A binder for large ribosomal subunit protein uL30, from a Chloroflexota bacterium, faces a mixed chemical problem. The site combines helices, a strand and loops, with nonpolar groups that need covering beside arginines that need water or polar partners. The binder here is a nanobody, numbered sequentially along its chain. All structures and binding effects below are computed, and none has been measured.

Target sequence: MAARRTSSNPRTIKVKWVRSEIGHKAAARGTIRALGLRRLHHTVVVADTPQIRGMLRRVAFLVEVTEPGAEGSAE

Starting nanobody: EVQLVESGGGLVQPGGSLRLSCAASGRTDGIISMGWFRQAPGQEREFVALISIGDGITDYSDSAKGRFTISRDNAKNTVYLQMNSLKPEDTGVYFCAAFTQRGAINVYWGQGTQVTVSS

The predicted pose of the binder on its target:
């Protein structure tokens, strides 16, 4: 679906793989690998798009997500 | 931008085989991996298989391992999914995905191709 221009808001989010619960569904492990997370505590930068957000929802219990604007305003 | 065109889906009986193809075009120089995800009605898209472009390393879901094979054409940005021993549980729309990295990682999806396994 191409209803939005992907270049109009190049926001990014940081994703860190923080929990190894190997033995969960294979789809969750595959999603981790597709996002470029190769080992525990590895951090990747991903585009903030609905497609990526959907993938992150699948693995929310395994990762920490750092929002670009939220880092400096909390605490 | 990356455009993805899938083909090869269809209706097959249990035990049958299909080969899916996905050709990438456009700005393909940033692609770091390509793969296949599938979606059954009422479900979220789930990982099936992935191949890394640089080193050719493959990964499979547990349900695909031993039955499905992902491969890549050396000269093209085209990947294939050979699906053998198909089961009704494999029914769904199969989407090709291309993951790019130009700073941040992004994903591009094809339109999907229907695979139906039914007697």
């Amino acid at each position: 679906m191409a209803a939005r221009r992907t270049s109009s808001n190049p926001r990014t989010i940081k994703v860190k793989w923080v929990r190894s619960e190997i033995g969960h569904k294979a789809a969750a492990r595959g999603t981790i690998r597709a996002l470029g997370l190769r080992r525990l505590h590895h951090t990747v930068v991903v585009a903030d798009t609905p497609q990526i957000r959907g993938m992150l929802r699948r693995v929310a219990f395994l990762v920490e997500v750092t929002e670009p604007g939220a880092e400096g305003s909390a605490e | 931008e990356v455009q993805l065109v899938e083909s090869g889906g269809g209706l097959v009986q249990p035990g049958g085989s299909l080969r899916l193809s996905c050709a990438a075009s456009g700005r393909t120089d940033g692609i770091i991996s390509m793969g296949w995800f599938r979606q059954a009605p009422g479900q979220e898209r789930e990982f099936v298989a992935l191949i890394s472009i640089g080193d050719g390393i493959t990964d499979y879901s547990d349900s695909a391992k031993g039955r499905f094979t992902i491969s890549r054409d050396n000269a093209k940005n085209t990947v294939y999914l050979q699906m053998n021993s198909l089961k009704p549980e494999d029914t769904g729309v199969y989407f090709c995905a291309a993951f790019t990295q130009r700073g941040a990682i992004n994903v591009y999806w094809g339109q999907g191709t229907q695979v139906t396994v039914s007697s």

Each design is compared with its parent, the best design up to that point.

## Design 1: F99L

The binder's F99, in CDR3, rests against the target's helical residues A34 and M55. Replacing it with leucine is predicted to weaken binding. No reliable pose emerges, perhaps because leucine cannot cover this patch as a broad ring does. The parent stays.

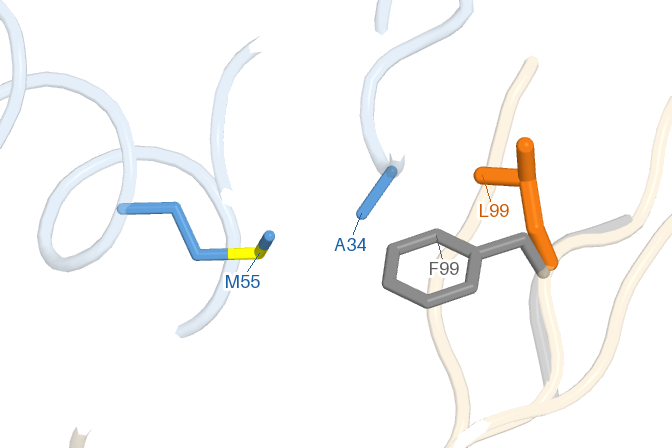
F99L overlaid on the parent's pose near A34 and M55, with the old side chain gray, the new one orange and target residues blue. Dashes in these pictures mark polar contacts in a single prediction; only those that persist from model to model count as bonds in the text.

## Design 2: S52I, F99R, I105F

The binder's S52, in CDR2, has no lasting contact, while F99 covers target A34 and M55. I105, in CDR3, touches target L35 and V46 and forms backbone hydrogen bonds with V45 and A47. The trio is predicted to be damaging and is dropped. The complex cannot be placed confidently. Charge on a nonpolar patch or crowding beside the strand could each be responsible.

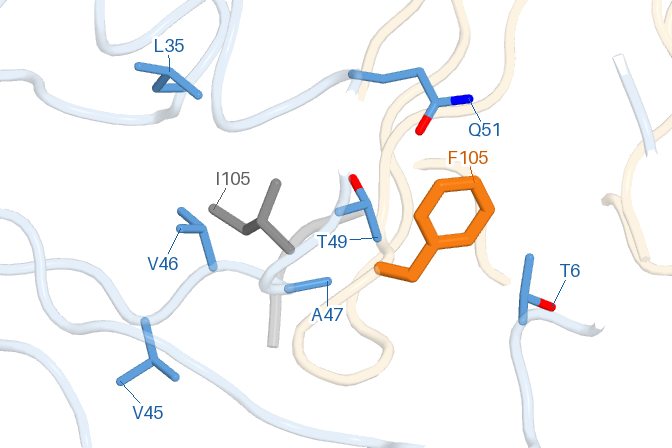
I105F overlaid on the parent's pose near target L35, V45, V46 and A47.

## Design 3: S52V, G54R, I105V

Neither S52 nor G54 in the binder's CDR2 steadily touches the target, whereas I105 lies along its strand. Together these substitutions are predicted to strengthen binding, and all enter the parent. V105 keeps isoleucine's packing and backbone bonds, consistent with both being β-branched residues suited to strands. V52 and R54 make no steady contact in this model, so the contacts do not explain the gain.

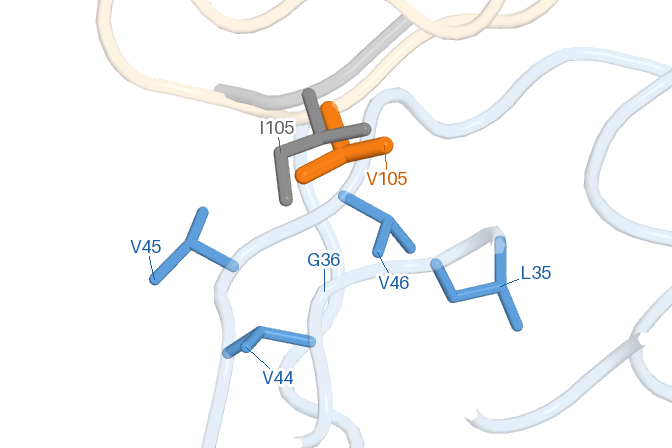
I105V beside target L35, V45 and V46.

## Design 4: F99P

Proline replaces the binder ring that covers target A34 and M55. The predicted result is much weaker binding, with no dependable pose. Proline offers less surface and constrains the backbone, which may distort CDR3. F99 stays.

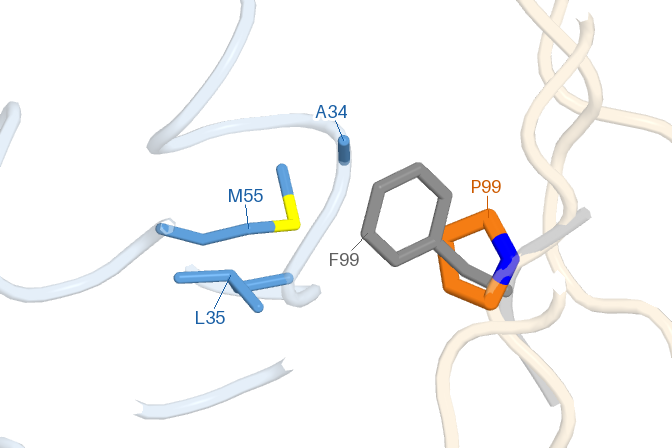
F99P overlaid on the parent's pose near target A34, L35 and M55.

## Design 5: V107L

The binder's V107, in CDR3, leans on target I52. Leucine here is predicted to be advantageous and is carried forward. It still meets I52, while binder framework residues F37 and R45 gain contact with target Q51. Binder F47 trades target A27 for M55, and binder D59 loses a salt bridge to R29. The longer side chain may settle the nanobody differently against this helix.

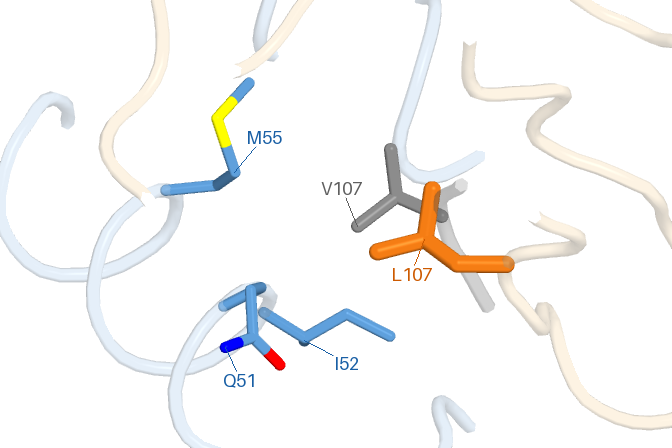
V107L beside target Q51, I52 and M55.

## Design 6: T58V, D59L, Q101Y

In the binder, T58 has no steady contact and Q101 only grazes target G36 and V44. D59, in CDR2, touches target A27 and G30, hydrogen-bonds to T31 and forms a salt bridge with R58. The combination is predicted to weaken binding greatly and is discarded. L59 lies against A27, G30 and T31 but cannot make those polar bonds, a likely though unisolated cost. V58 and Y101 find no steady partner, and several framework contacts vanish, although binder S33 gains a hydrogen bond to the backbone of target A34.

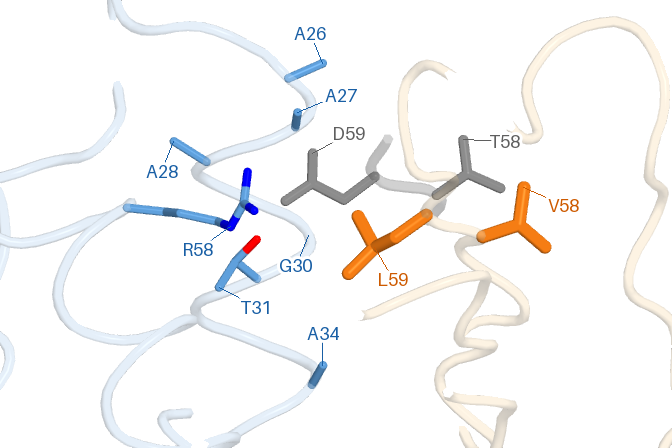
D59L and T58V near target A27, G30, T31 and R58.

## Design 7: V52D, T58Y, V105L

In the current parent, binder V52 touches target R33, T58 has no steady partner, and V105 pairs with the target strand. These changes are predicted to be severely damaging, leaving no credible pose, and none is kept. Aspartate might seem a match for arginine, but proximity does not guarantee a salt bridge. Leucine also lacks valine's β-branch. The individual effects cannot be separated.

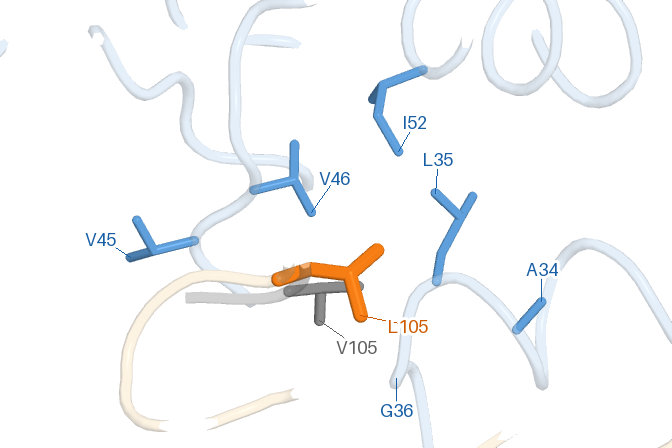
V105L near target L35, V45, V46 and I52.

## Design 8: L50Y

The binder's L50, in CDR2, sits against target G30 and A34. With tyrosine, binding is predicted to weaken sharply, and the pose becomes uncertain. Such small target residues let the binder approach the helix closely, probably leaving too little room for a ring. L50 is retained.

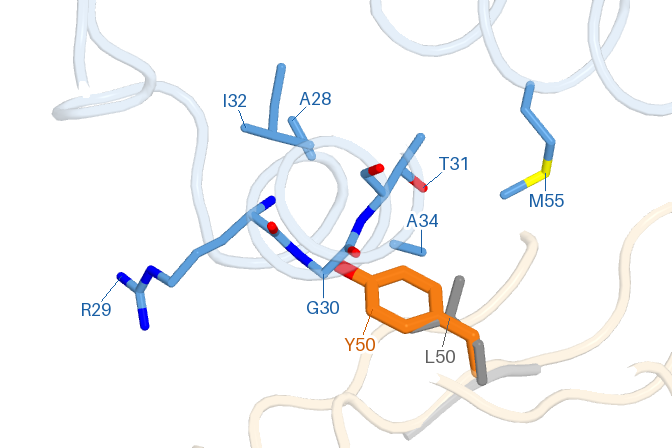
L50Y overlaid on the parent's pose near target G30, T31 and A34.

## Design 9: I32N, F99P, L107E

The binder's I32, in CDR1, brushes target R33, A34 and G36, while F99 covers A34 and M55, and L107 meets I52. A large loss of binding is predicted, so the parent stands. No pose is trustworthy. F99P was already costly alone, so this says little about the other two, although glutamate is chemically a poor partner for isoleucine.

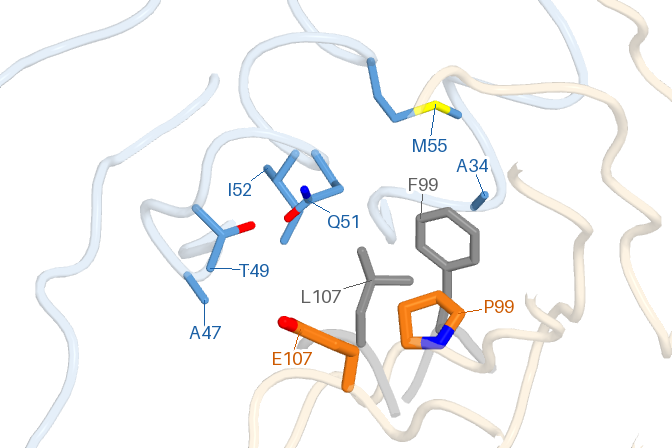
F99P and L107E overlaid on the parent's pose near target A34, I52 and M55.

## Design 10: I32E, V52E, F99V

Binder I32 and V52 both lie near target R33, and F99 spans A34 and M55. The set is predicted to be highly damaging and is rejected. With no settled pose, the cause is unclear, but two acids near an arginine do not rescue a design that also loses the ring at 99.

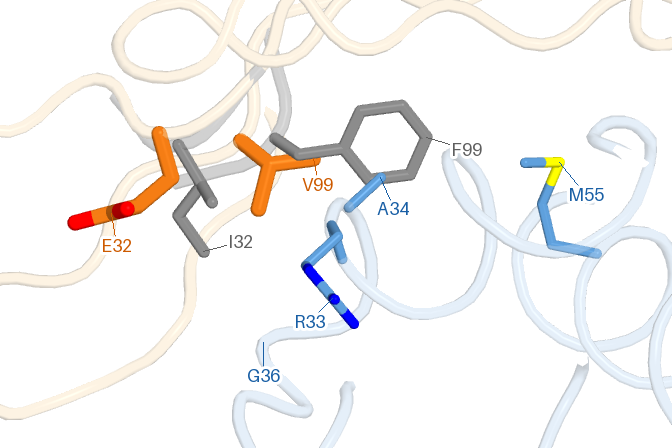
F99V and I32E overlaid on the parent's pose near target R33, A34 and M55.

## Design 11: G103V

The binder's G103, in CDR3, makes only glancing contact with target V45. Valine is predicted to be tolerated, with little change in binding. It too just skims V45, suggesting that the added bulk finds nothing to fill, and binder F37 loses contact with target M55. The parent keeps glycine.

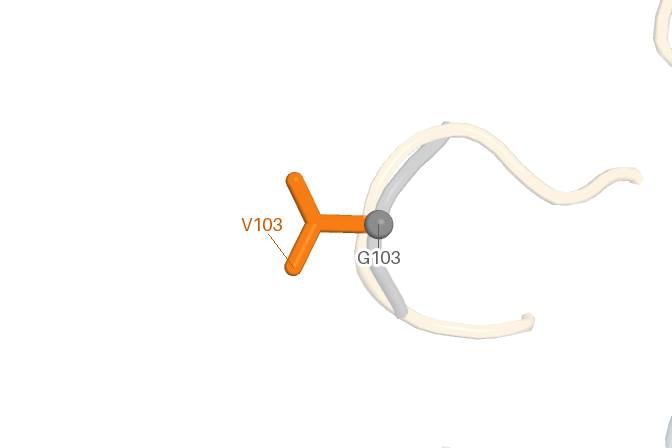
G103V, with no target residue close enough to be drawn.

## Design 12: V52L

Binder V52 rests on target R33. Lengthening it to leucine is predicted to weaken binding, so valine remains. L52 scarcely reaches R33, and framework contacts with target Q51 and M55 are lost, though binder A104 gains V46. Leucine's shape may fit less snugly and shift the nanobody.

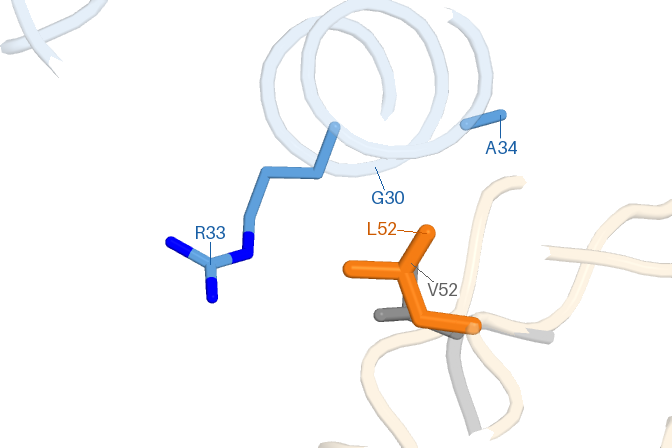
V52L near target G30, R33 and A34.

## Design 13: V105A

Binder V105 packs against target L35 and V46 while its backbone bonds to V45 and A47. Alanine is predicted to be very damaging and is not adopted. No convincing pose remains. Alanine could make the same backbone bonds, so the pairing probably also depends on side-chain packing and strand preference.

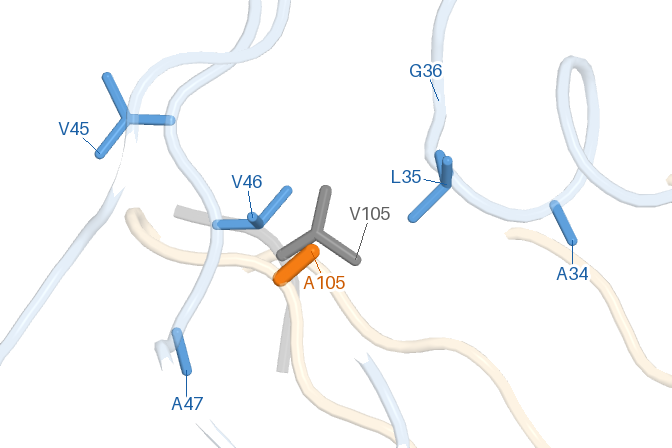
V105A overlaid on the parent's pose near target L35, V45, V46 and A47.

## Design 14: V52G

This substitution removes the binder side chain that touches target R33. Binding is predicted to weaken markedly, without a well-defined pose. Since the starting serine made no steady contact yet supported a pose, glycine's flexibility may matter as well as the lost packing. V52 stays.

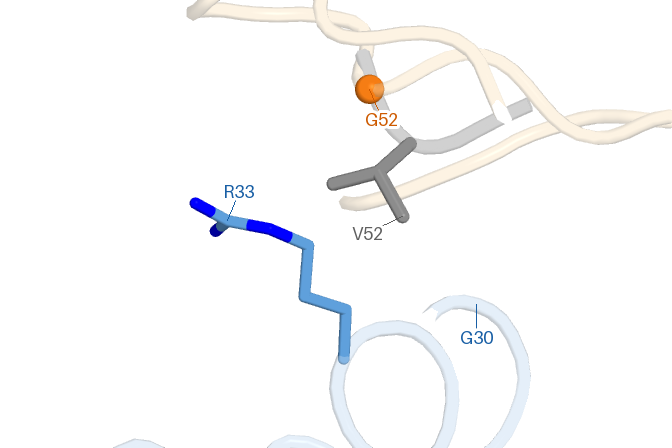
V52G overlaid on the parent's pose near target G30 and R33.

## Design 15: I31T

The binder's I31, in CDR1, has no persistent target contact. Threonine is predicted to strengthen binding and joins the parent. It makes no steady contact either, but binder I32, A104 and N106 gain packing on target A34, V46 and A47 respectively, while V105 loses V46. The effect appears indirect, perhaps through a small rearrangement of the loops.

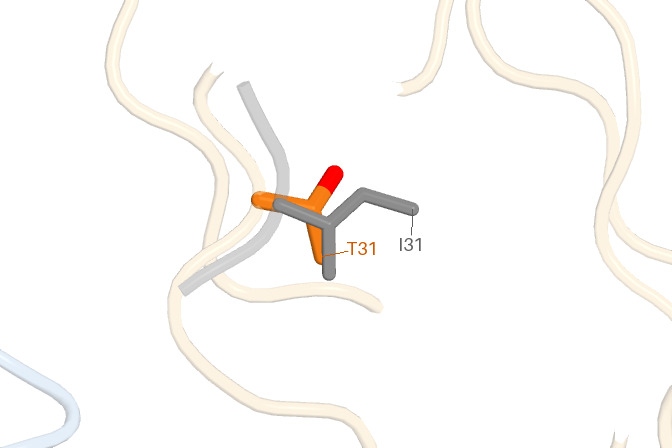
I31T, with no target residue near enough to be shown.

## Design 16: R54I

Binder R54 now lies close to the like charge of target R38. Isoleucine is predicted to leave binding essentially unchanged, and the parent keeps arginine. I54 has no steady contact, and binder F37 loses target M55. Any repulsion may be mild because water screens the charges.

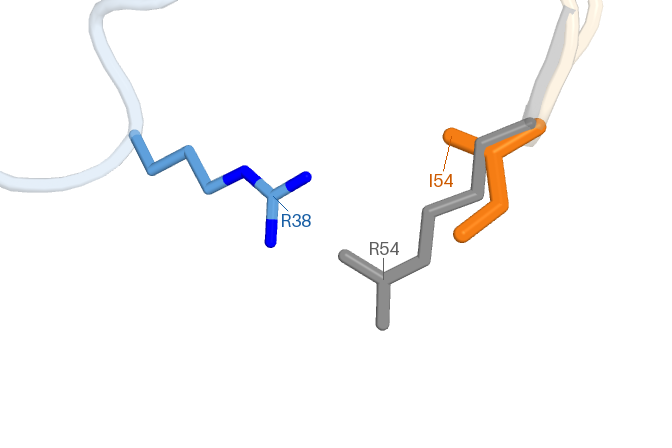
R54I near target R38.

## Design 17: V105K

Binder V105 touches target L35 and maintains its backbone bonds with V45 and A47. Lysine is predicted to weaken binding drastically and is set aside. The model offers no reliable pose, plausibly because a long, charged side chain suits neither the nonpolar surroundings nor the strand pairing.

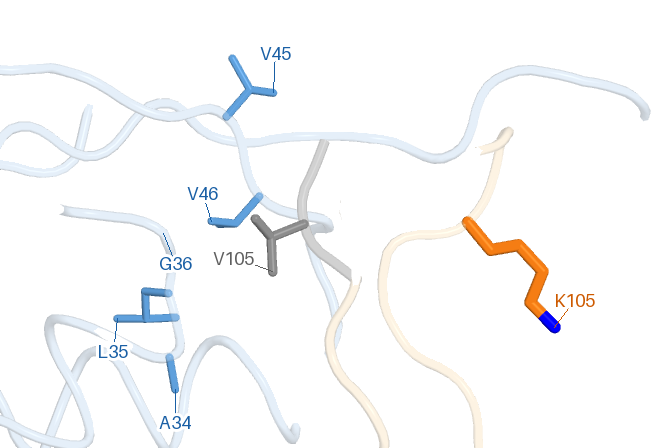
V105K overlaid on the parent's pose near target L35, V45 and V46.

## What this target wants

The best design is design 15, which carries I31T, S52V, G54R, I105V and V107L. It is predicted to bind much more strongly than the starting nanobody, with moderate confidence in the modelled interface.

Final nanobody: EVQLVESGGGLVQPGGSLRLSCAASGRTDGTISMGWFRQAPGQEREFVALIVIRDGITDYSDSAKGRFTISRDNAKNTVYLQMNSLKPEDTGVYFCAAFTQRGAVNLYWGQGTQVTVSS

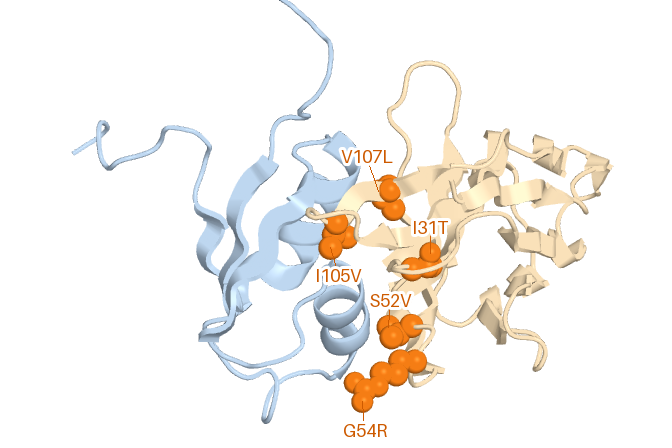
The final complex, with the target pale blue, the binder pale orange and side chains that differ from the start as orange spheres.

The predictions favor a CDR3 that pairs with the target's strand at V45 and A47, with a β-branched nonpolar residue at binder position 105 against L35. They favor phenylalanine at 99 over target A34 and M55, and leucine at 107 against Q51 and I52. Binder framework residues F37, F47 and W109 extend this cover along the helix from Q51 to R58.

In CDR2, the predictions favor leucine at 50 and compact valine at 52 against the helix bearing target G30, R33 and A34. Binder D59 supplies polar bonds to target T31 and R58, though its value is never tested alone. Threonine is preferred to isoleucine at binder position 31, while 54 and 103 tolerate the single changes tried.

The predictions argue against leucine or proline at 99, alanine or lysine at 105, tyrosine at 50, and glycine or leucine at 52. Despite the target's arginines, every design that adds an acid is predicted to bind much more weakly, although each carries other substitutions too.